The target is proteasome assembly chaperone 1 (psmG1) from Dictyostelium discoideum: MFGFEIQPVRSRNWEIEEEEDQEVVSVEIPKPSISFVNDNYKLEFNNNNDTPFNIIVSTNGSPSIFVKGCFESNQFDEIADISYSDIKPLKTTNTNTVLNNKCTVYRHKIEKSMIFITVQYDLPSERCFGFTELVLNTFKNVSQVLVLDKILNTHYLSQNYTHPIPPFTRAIFNSLFKNDYSLTPLESSNIIENLSASFLTICQVKYIPACSILNLYESHLNIESVQSFTPIVKSIYPQLFNNSSLKQEDITSQFKLMINALNKRNDKGMYM

The starting binder is a nanobody (VHH): QVQLQESGGGLVQPGGSLRLSCAASGFTFSVYWMSWVRQAPGEGREWVSTINSDSGVTYYADSVKGRFTIARDNVKNTLYLLMDSLKSDDTAVYYCARYTKGGYPLDYWGQGTQVTVSS

Folding the sequences together gives this model.
């Protein structure tokens, strides 16, 4: 049987409380929009049905730090921005672009089938379907989606008595994604309500291979959480690493700079 | 308490039609994506159809595409499955199910309604 199998997971039928899902202030979920940097990209994506794209989506925090620090900016063209009217961009400073409150779409200059979407704002669960719909309606011919994401360790349910020490990674993938990479599946007791969830669901119903890599982390961001993505992404897309001139020390330094900037923001905002 | 209750199943001849209903309560129905899933005797659960929160987008399994229609009424908090051109392979228990806000997994299920397609 092909496609994403519907498997029993922990049921919420035993919950005694109703969810407070009612948006007393607003009954409508804000919708995102996409703005291309020029009309040539807009025309190309409307007409480009011959070569399928591979999309890497990185969520805010360690996933987006990994993408921005691991790959040189000169390897990419910025092609679009995905925005919400109620999420205001932040001015970038003399640091890198980690703290910008933006979602930027990049295309690799050499591997032109590779699209990166760095989501550097936090999306509440109710917006994740709309975001994912916009992406997959914009890029109509998609061969695979990889989501780089995170969950806080306190929300993780181990299958057995033993609890691994963060940071570590788990994967969720649909049945169309062939796990030739020895990825460790997320234990079936876990429920996710994030961009990984919405991409897996919509990719499933669209028959697109999809995988989410979840970094399980402590509350304070450390370099090991960011570095955990490297071997996995290198295994899945080794071509992204073939032409890099960056040395490991330079990559590590970029990670540390962006981690420090994010941890300073967390100190001001209490939680990140 | 979240509750989903299906109705409208029954015995029908091949080529016939049925309309399934699912009454939802205990949550804000209009903001959730919803699904129909079926289970034939001795088989695993099979995804049938999905509808987004505002009925703007619908998805169907290849096995039912063109014959089944998913719909919802956010005023009445009711999900529907209109089944036409029924075949013996459509015989199953049909479940109404809710996605999490983020889209995975289906976290609440109804008790199911039996559909039997038989001459």
């Amino acid at each position: 049987m092909f496609g994403f199998e519907i498997q029993p997971v922990r049921s919420r039928n035993w919950e005694i409380e109703e969810e407070e899902d009612q948006e007393v202030v607003s009954v409508e979920i804000p919708k995102p929009s996409i703005s291309f940097v020029n009309d040539n990209y807009k025309l190309e994506f409307n007409n480009n049905n011959d070569t399928p794209f591979n999309i890497i989506v990185s969520t805010n925090g360690s996933p987006s730090i990994f993408v921005k620090g691991c790959f040189e900016s000169n390897q990419f063209d910025e092609i679009a921005d995905i925005s919400y009217s109620d999420i205001k961009p932040l001015k970038t400073t003399n640091t890198n672009t980690v703290l910008n409150n933006k979602c930027t779409v990049y295309r690799h200059k050499i591997e032109k089938s590779m699209i990166f979407i760095t989501v550097q704002y936090d999306l509440p669960s109710e917006r994740c379907f709309g975001f994912t719909e916009l992406v997959l309606n914009t890029f109509k011919n998609v061969s695979q989606v990889l989501v780089l994401d995170k969950i806080l360790n306190t929300h993780y349910l181990s299958q057995n008595y033993t609890h691994p020490i963060p940071p570590f990674t788990r994967a969720i993938f649909n049945s169309l994604f062939k796990n030739d990479y020895s990825l460790t599946p997320l234990e079936s007791s876990n429920i996710i309500e994030n961009l990984s969830a919405s991409f897996l669901t919509i990719c499933q119903v669209k028959y697109i291979p999809a995988c989410s890599i979840l970094n399980l982390y402590e509350s304070h961001l450390n370099i090991e959480s960011v570095q955990s993505f490297t071997p996995i992404v290198k295994s899945i897309y080794p071509q992204l690493f073939n032409n890099s001139s960056l040395k490991q020390e330079d990559i590590t330094s970029q990670f540390k700079l962006m981690i420090n900037a994010l941890n300073k923001r967390n100190d001001k905002g209490m939680y990140m | 308490q979240v509750q989903l209750q299906e109705s409208g199943g029954g015995l029908v001849q091949p080529g016939g039609s049925l309309r399934l209903s699912c009454a939802a309560s205990g949550f804000t129905f209009s903001v959730y994506w919803m699904s129909w899933v079926r289970q034939a005797p001795g088989e695993g659960r099979e995804w049938v159809s999905t509808i987004n929160s505002d009925s703007g987008v619908t998805y169907y399994a290849d096995s039912v595409k063109g014959r089944f229609t998913i719909a919802r009424d956010n005023v009445k908090n009711t999900l529907y499955l209109l089944m036409d051109s029924l075949k013996s392979d459509d015989t199953a228990v049909y479940y109404c199910a809710r996605y999490t806000k983020g889209g995975y997994p289906l976290d609440y299920w109804g008790q199911g309604t039996q559909v039997t397609v038989s001459s």

The site combines a helical surface of the target, including Phe129, Glu133, Thr201, Ile202 and Val205, with its N-terminal stretch from Phe4 to Lys31. All three CDRs and several framework residues of the binder make contact. Numbering is sequential along each chain and follows no antibody scheme. All structures and outcomes here are model predictions, and none has been checked by experiment. Each variant is made from, and compared with, the incumbent, the best design so far.

Val31Lys replaces a CDR1 valine that rests against target Ile29. The swap is computed to be strongly unfavorable. The model no longer places the binder with confidence, so there are no contacts to explain the loss.

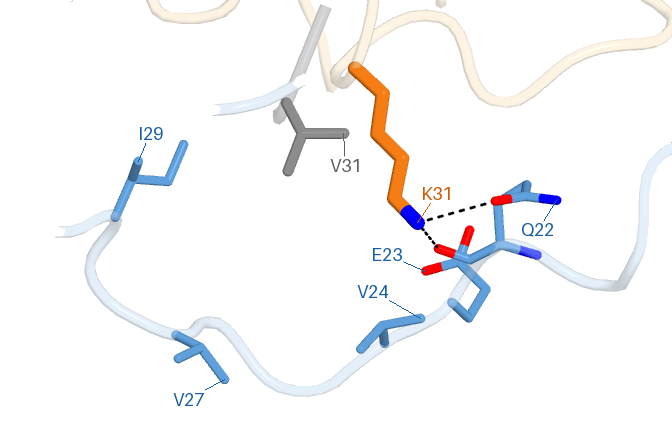
Val31Lys, with the old side chain in gray, the new one in orange, and target residues including Val24, Val27 and Ile29 in blue. In every panel, a dashed line is a polar contact in that particular model; some don't hold up in repeat predictions, and the text doesn't count them.

Val31His puts an imidazole in place of the same valine beside target Ile29. Predicted binding is essentially unchanged, and valine stays. In a shifted pose, histidine touches target Val25, Ser26 and Ile29 and hydrogen-bonds to the Val25 backbone. Losses elsewhere, including the salt bridge from binder Asp54 to target Lys31, may offset these gains.

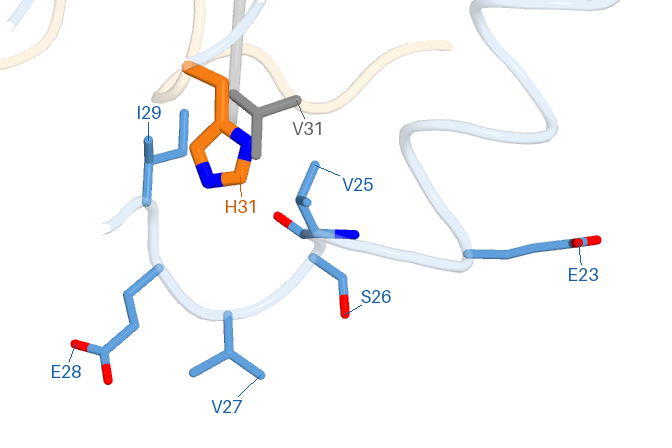
Val31His with target Val25, Ser26 and Ile29.

Val31Arg offers target Ile29 a long, guanidinium-tipped neighbor instead of valine. This variant is expected to be a stronger binder and becomes the incumbent. Arginine keeps the Ile29 contact and hydrogen-bonds to the backbone of target Val27, although the pose shifts and binder Asp54 again loses its salt bridge. Given the lysine result, the benefit probably reflects the shape and hydrogen-bonding geometry of arginine more than its charge.

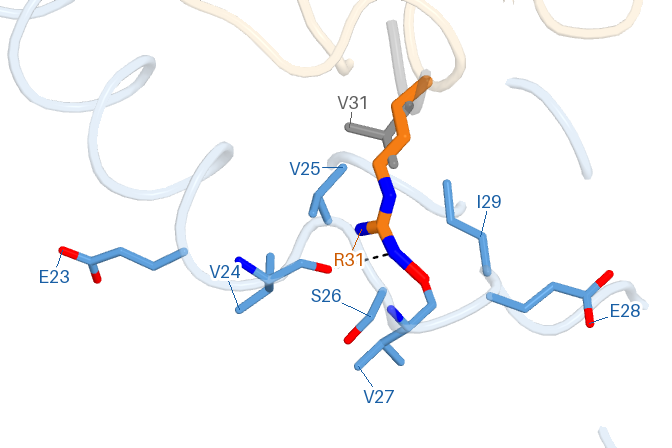
Val31Arg with target Val24, Val27 and Ile29.

Gly103Tyr adds a ring in CDR3, where glycine only grazes target Phe129, Ala197, Ser198 and Thr201. Predicted binding is greatly reduced. No reliable complex emerges, plausibly because the loop runs too close to the target helices to admit a large side chain.

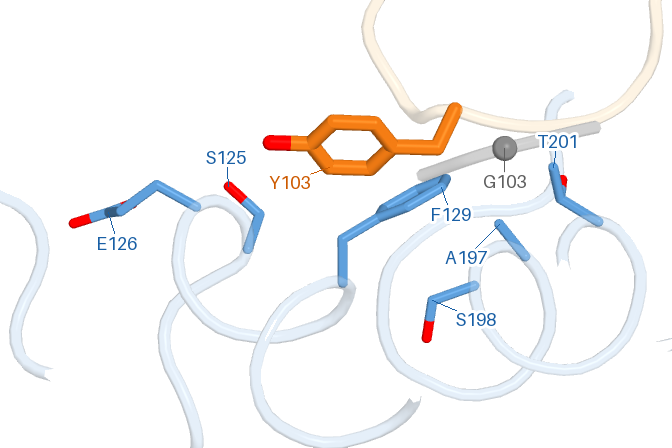
Gly103Tyr with target Phe129, Ala197, Ser198 and Thr201.

Arg98Val shortens a CDR3 residue that, in the incumbent, makes marginal contact with target Glu18. The swap is computed to be unfavorable. The binder adopts a different pose, in which valine has no consistent partner. Removing a positive charge near this acidic stretch of the target may be the cost.

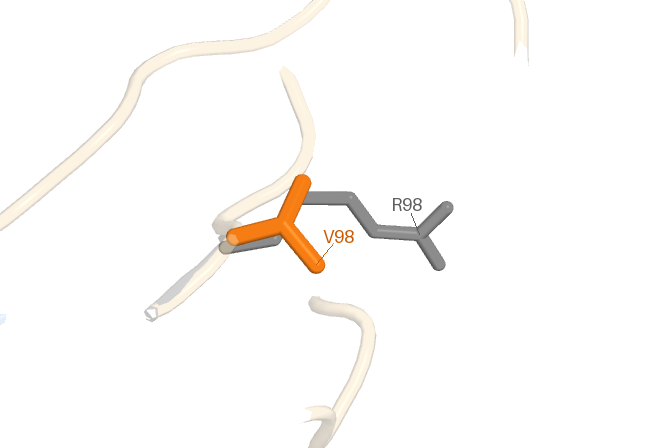
Arg98Val, with the old binder laid onto the new pose and no target residue near enough to draw.

Gly102Asn alters a CDR3 glycine whose backbone hydrogen-bonds to target Ser198. Predicted binding stays about level, and the incumbent is retained. The binder sits differently, with asparagine touching target Ser188 and hydrogen-bonding to the backbones of Leu186, Glu187 and Ser188. One set of polar contacts appears to be traded for another of similar worth.

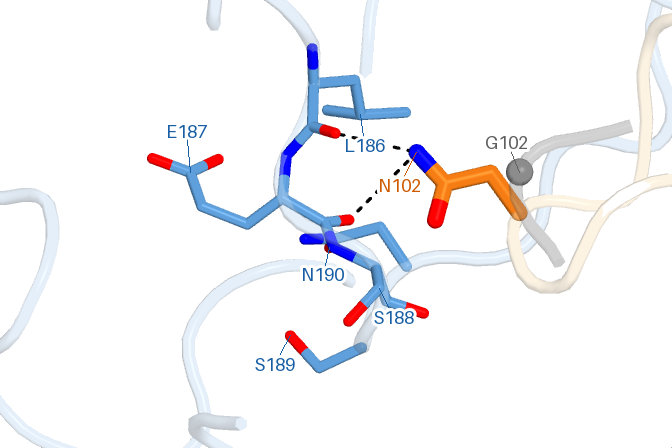
Gly102Asn with target Leu186, Glu187 and Ser188, the old binder laid onto the new pose.

Gly102Ser gives the same glycine, bonded to target Ser198, a small hydroxyl side chain. Predicted binding is greatly improved, and Ser102 joins Arg31 in the incumbent. Serine preserves the backbone-to-backbone bond with Ser198, fits against target Ser125, Cys128 and Asn194, and hydrogen-bonds to the Asn194 backbone. A shift in pose also brings binder Trp47 and Tyr104 against target Phe2. Serine seems small enough to fill a space that glycine leaves empty and asparagine does not fit.

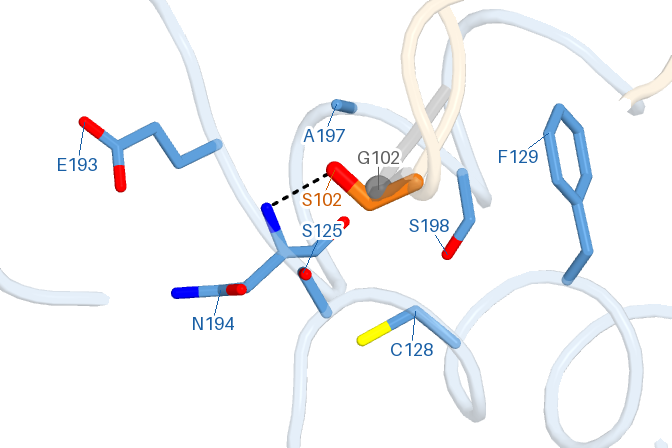
Gly102Ser with target Ser125, Cys128, Asn194 and Ser198.

Trp33Leu exchanges the CDR1 indole that lies across target Phe129, Glu133 and Ile202 for a branched aliphatic group. The variant is expected to be a much weaker binder. Its placement is uncertain, which suggests that leucine, though hydrophobic, is too small to span this helical surface.

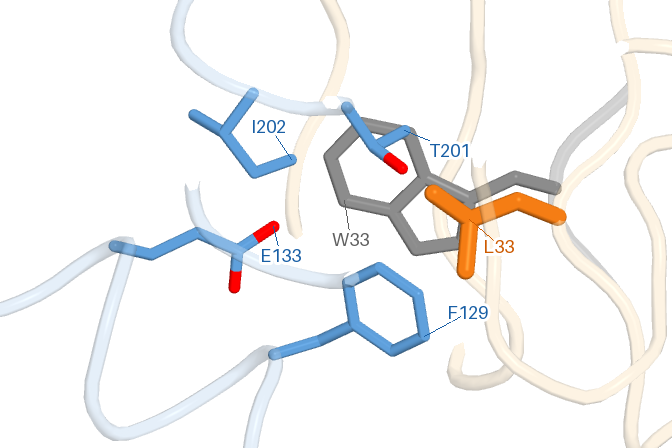
Trp33Leu with target Phe129, Glu133 and Ile202.

Tyr104His changes a CDR3 residue that contacts target Phe2, Phe4 and Ile192 and hydrogen-bonds through its backbone to target Thr201. This swap is computed to be highly unfavorable. The model finds no dependable binding arrangement. A smaller, more polar ring is probably a poor match for these nonpolar neighbors.

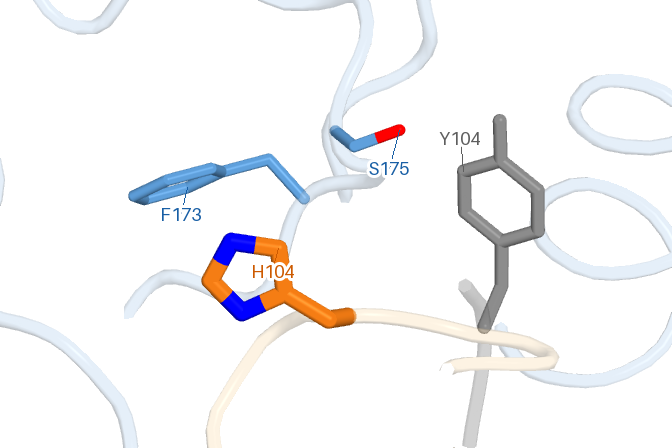
Tyr104His with target Phe173 and Ser175, the old binder laid onto the new pose.

Val57Lys introduces a positive charge in CDR2, where valine brushes target Glu133. Predicted binding is about the same, so the swap is not kept. In a different pose, lysine lies against target Glu193 and forms a salt bridge with it. The new arrangement apparently offers no net advantage despite the charge pair.

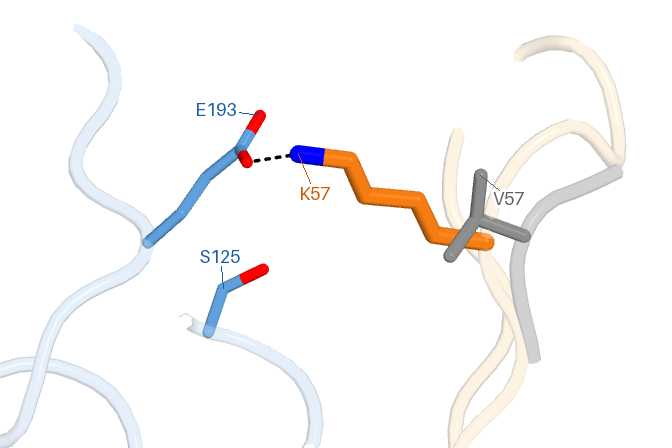
Val57Lys with target Ser125 and Glu193, the old binder laid onto the new pose.

Val57Gly removes that valine side chain, and with it the light touch on target Glu133. The change is computed to be favorable, and Gly57 is carried forward with Arg31 and Ser102. Glycine makes no persistent contact with the target, so the contacts do not explain the gain. Extra backbone freedom in CDR2 is one possibility.

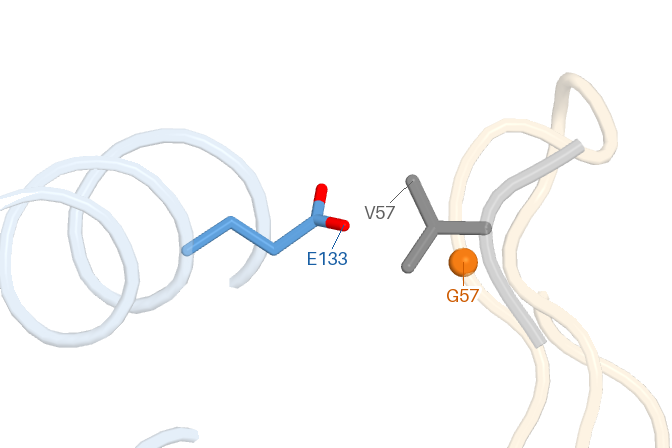
Val57Gly with target Glu133.

Asn52Lys replaces a CDR2 amide that hydrogen-bonds to target Glu133. The result is expected to be a weaker binder. Lysine forms a salt bridge with target Glu193 instead, and the binder takes a different pose. The short asparagine probably suits the distance to Glu133 better than a long cation does.

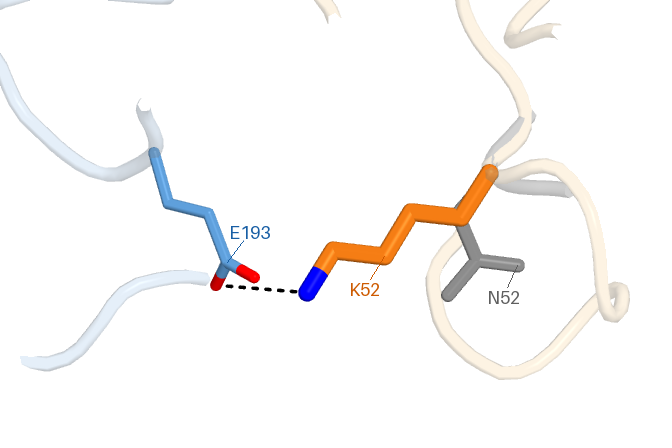
Asn52Lys with target Glu193, the old binder laid onto the new pose.

Tyr99Met substitutes a flexible thioether for the CDR3 ring that sits against target Phe129 and Thr201. Predicted binding is sharply reduced. The binder docks differently, with methionine meeting target Ile192 and Ala197. The flat, rigid ring may be needed to seat the loop against Phe129.

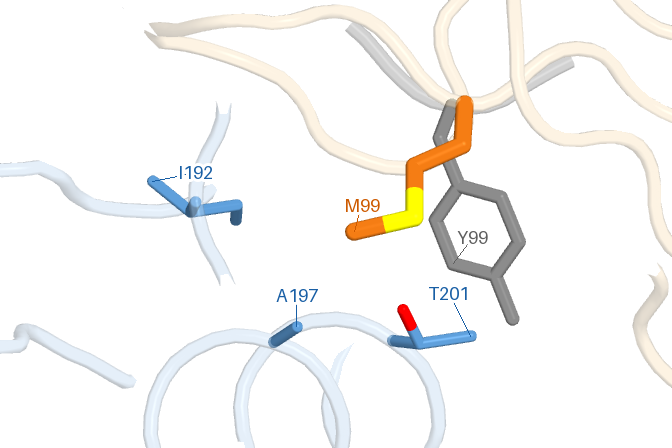
Tyr99Met with target Ile192, Ala197 and Thr201, the old binder laid onto the new pose.

Tyr104Trp enlarges the CDR3 aromatic that, in this incumbent, touches target Phe4 and Thr201. The swap is computed to be roughly neutral, and tyrosine stays. Tryptophan contacts target Phe4, Ile172 and Ile192, keeps the backbone bond to Thr201 and adds a hydrogen bond to the backbone of target Glu5. Taken with the histidine result, this suggests that the position needs a large aromatic and that tyrosine already suffices.

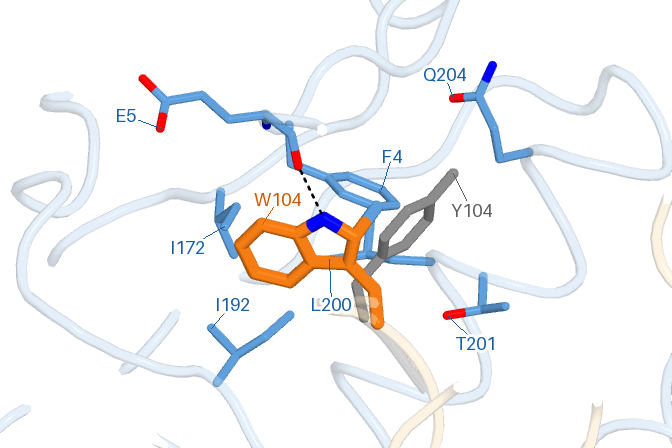
Tyr104Trp with target Phe4, Glu5, Ile172, Ile192 and Thr201.

The best design overall carries Val31Arg, Val57Gly and Gly102Ser, has a confidently modelled interface, and is expected to be a much stronger binder than the start: QVQLQESGGGLVQPGGSLRLSCAASGFTFSRYWMSWVRQAPGEGREWVSTINSDSGGTYYADSVKGRFTIARDNVKNTLYLLMDSLKSDDTAVYYCARYTKSGYPLDYWGQGTQVTVSS

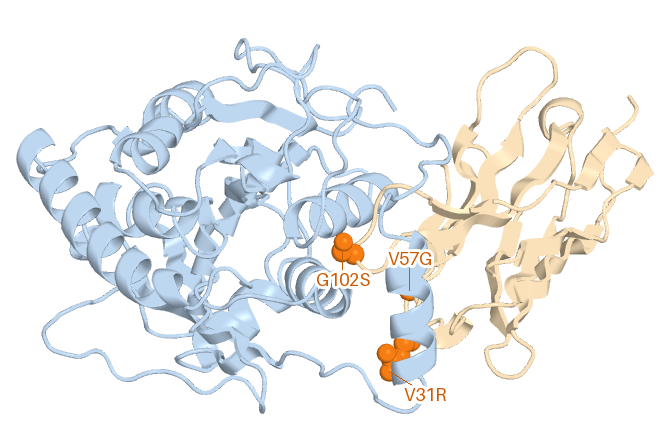
The whole final complex, with the target in pale blue, the binder in pale orange and the side chains that differ from the start as orange spheres.

The predictions favor a binder that covers the target's nonpolar patches with large aromatics: Trp33 against target Phe129 and Ile202, Tyr99 against target Phe129 and Thr201, and tyrosine or tryptophan at 104 against target Phe4. Binder Val37, Trp47, Tyr59 and Trp109, none of them varied, extend this packing around target Ile6 and Val205. Where CDR3 passes target Asn194 and Ser198, small residues are preferred, with serine at 102 and glycine at 103. Around this core, the models favor Arg31 for hydrogen bonds to the target backbone, Asn52 facing target Glu133, Arg98 paired with target Glu18, and glycine at 57.

The predictions argue against smaller replacements for the aromatics at 33, 99 and 104, a bulky ring at 103, and valine at 98. Lysine brings no computed benefit at 31, 52 or 57, despite the acidic target residues nearby. Added contacts alone are also a poor guide, since no variant that moves the binder into a different pose, as opposed to a shifted one, improves predicted binding.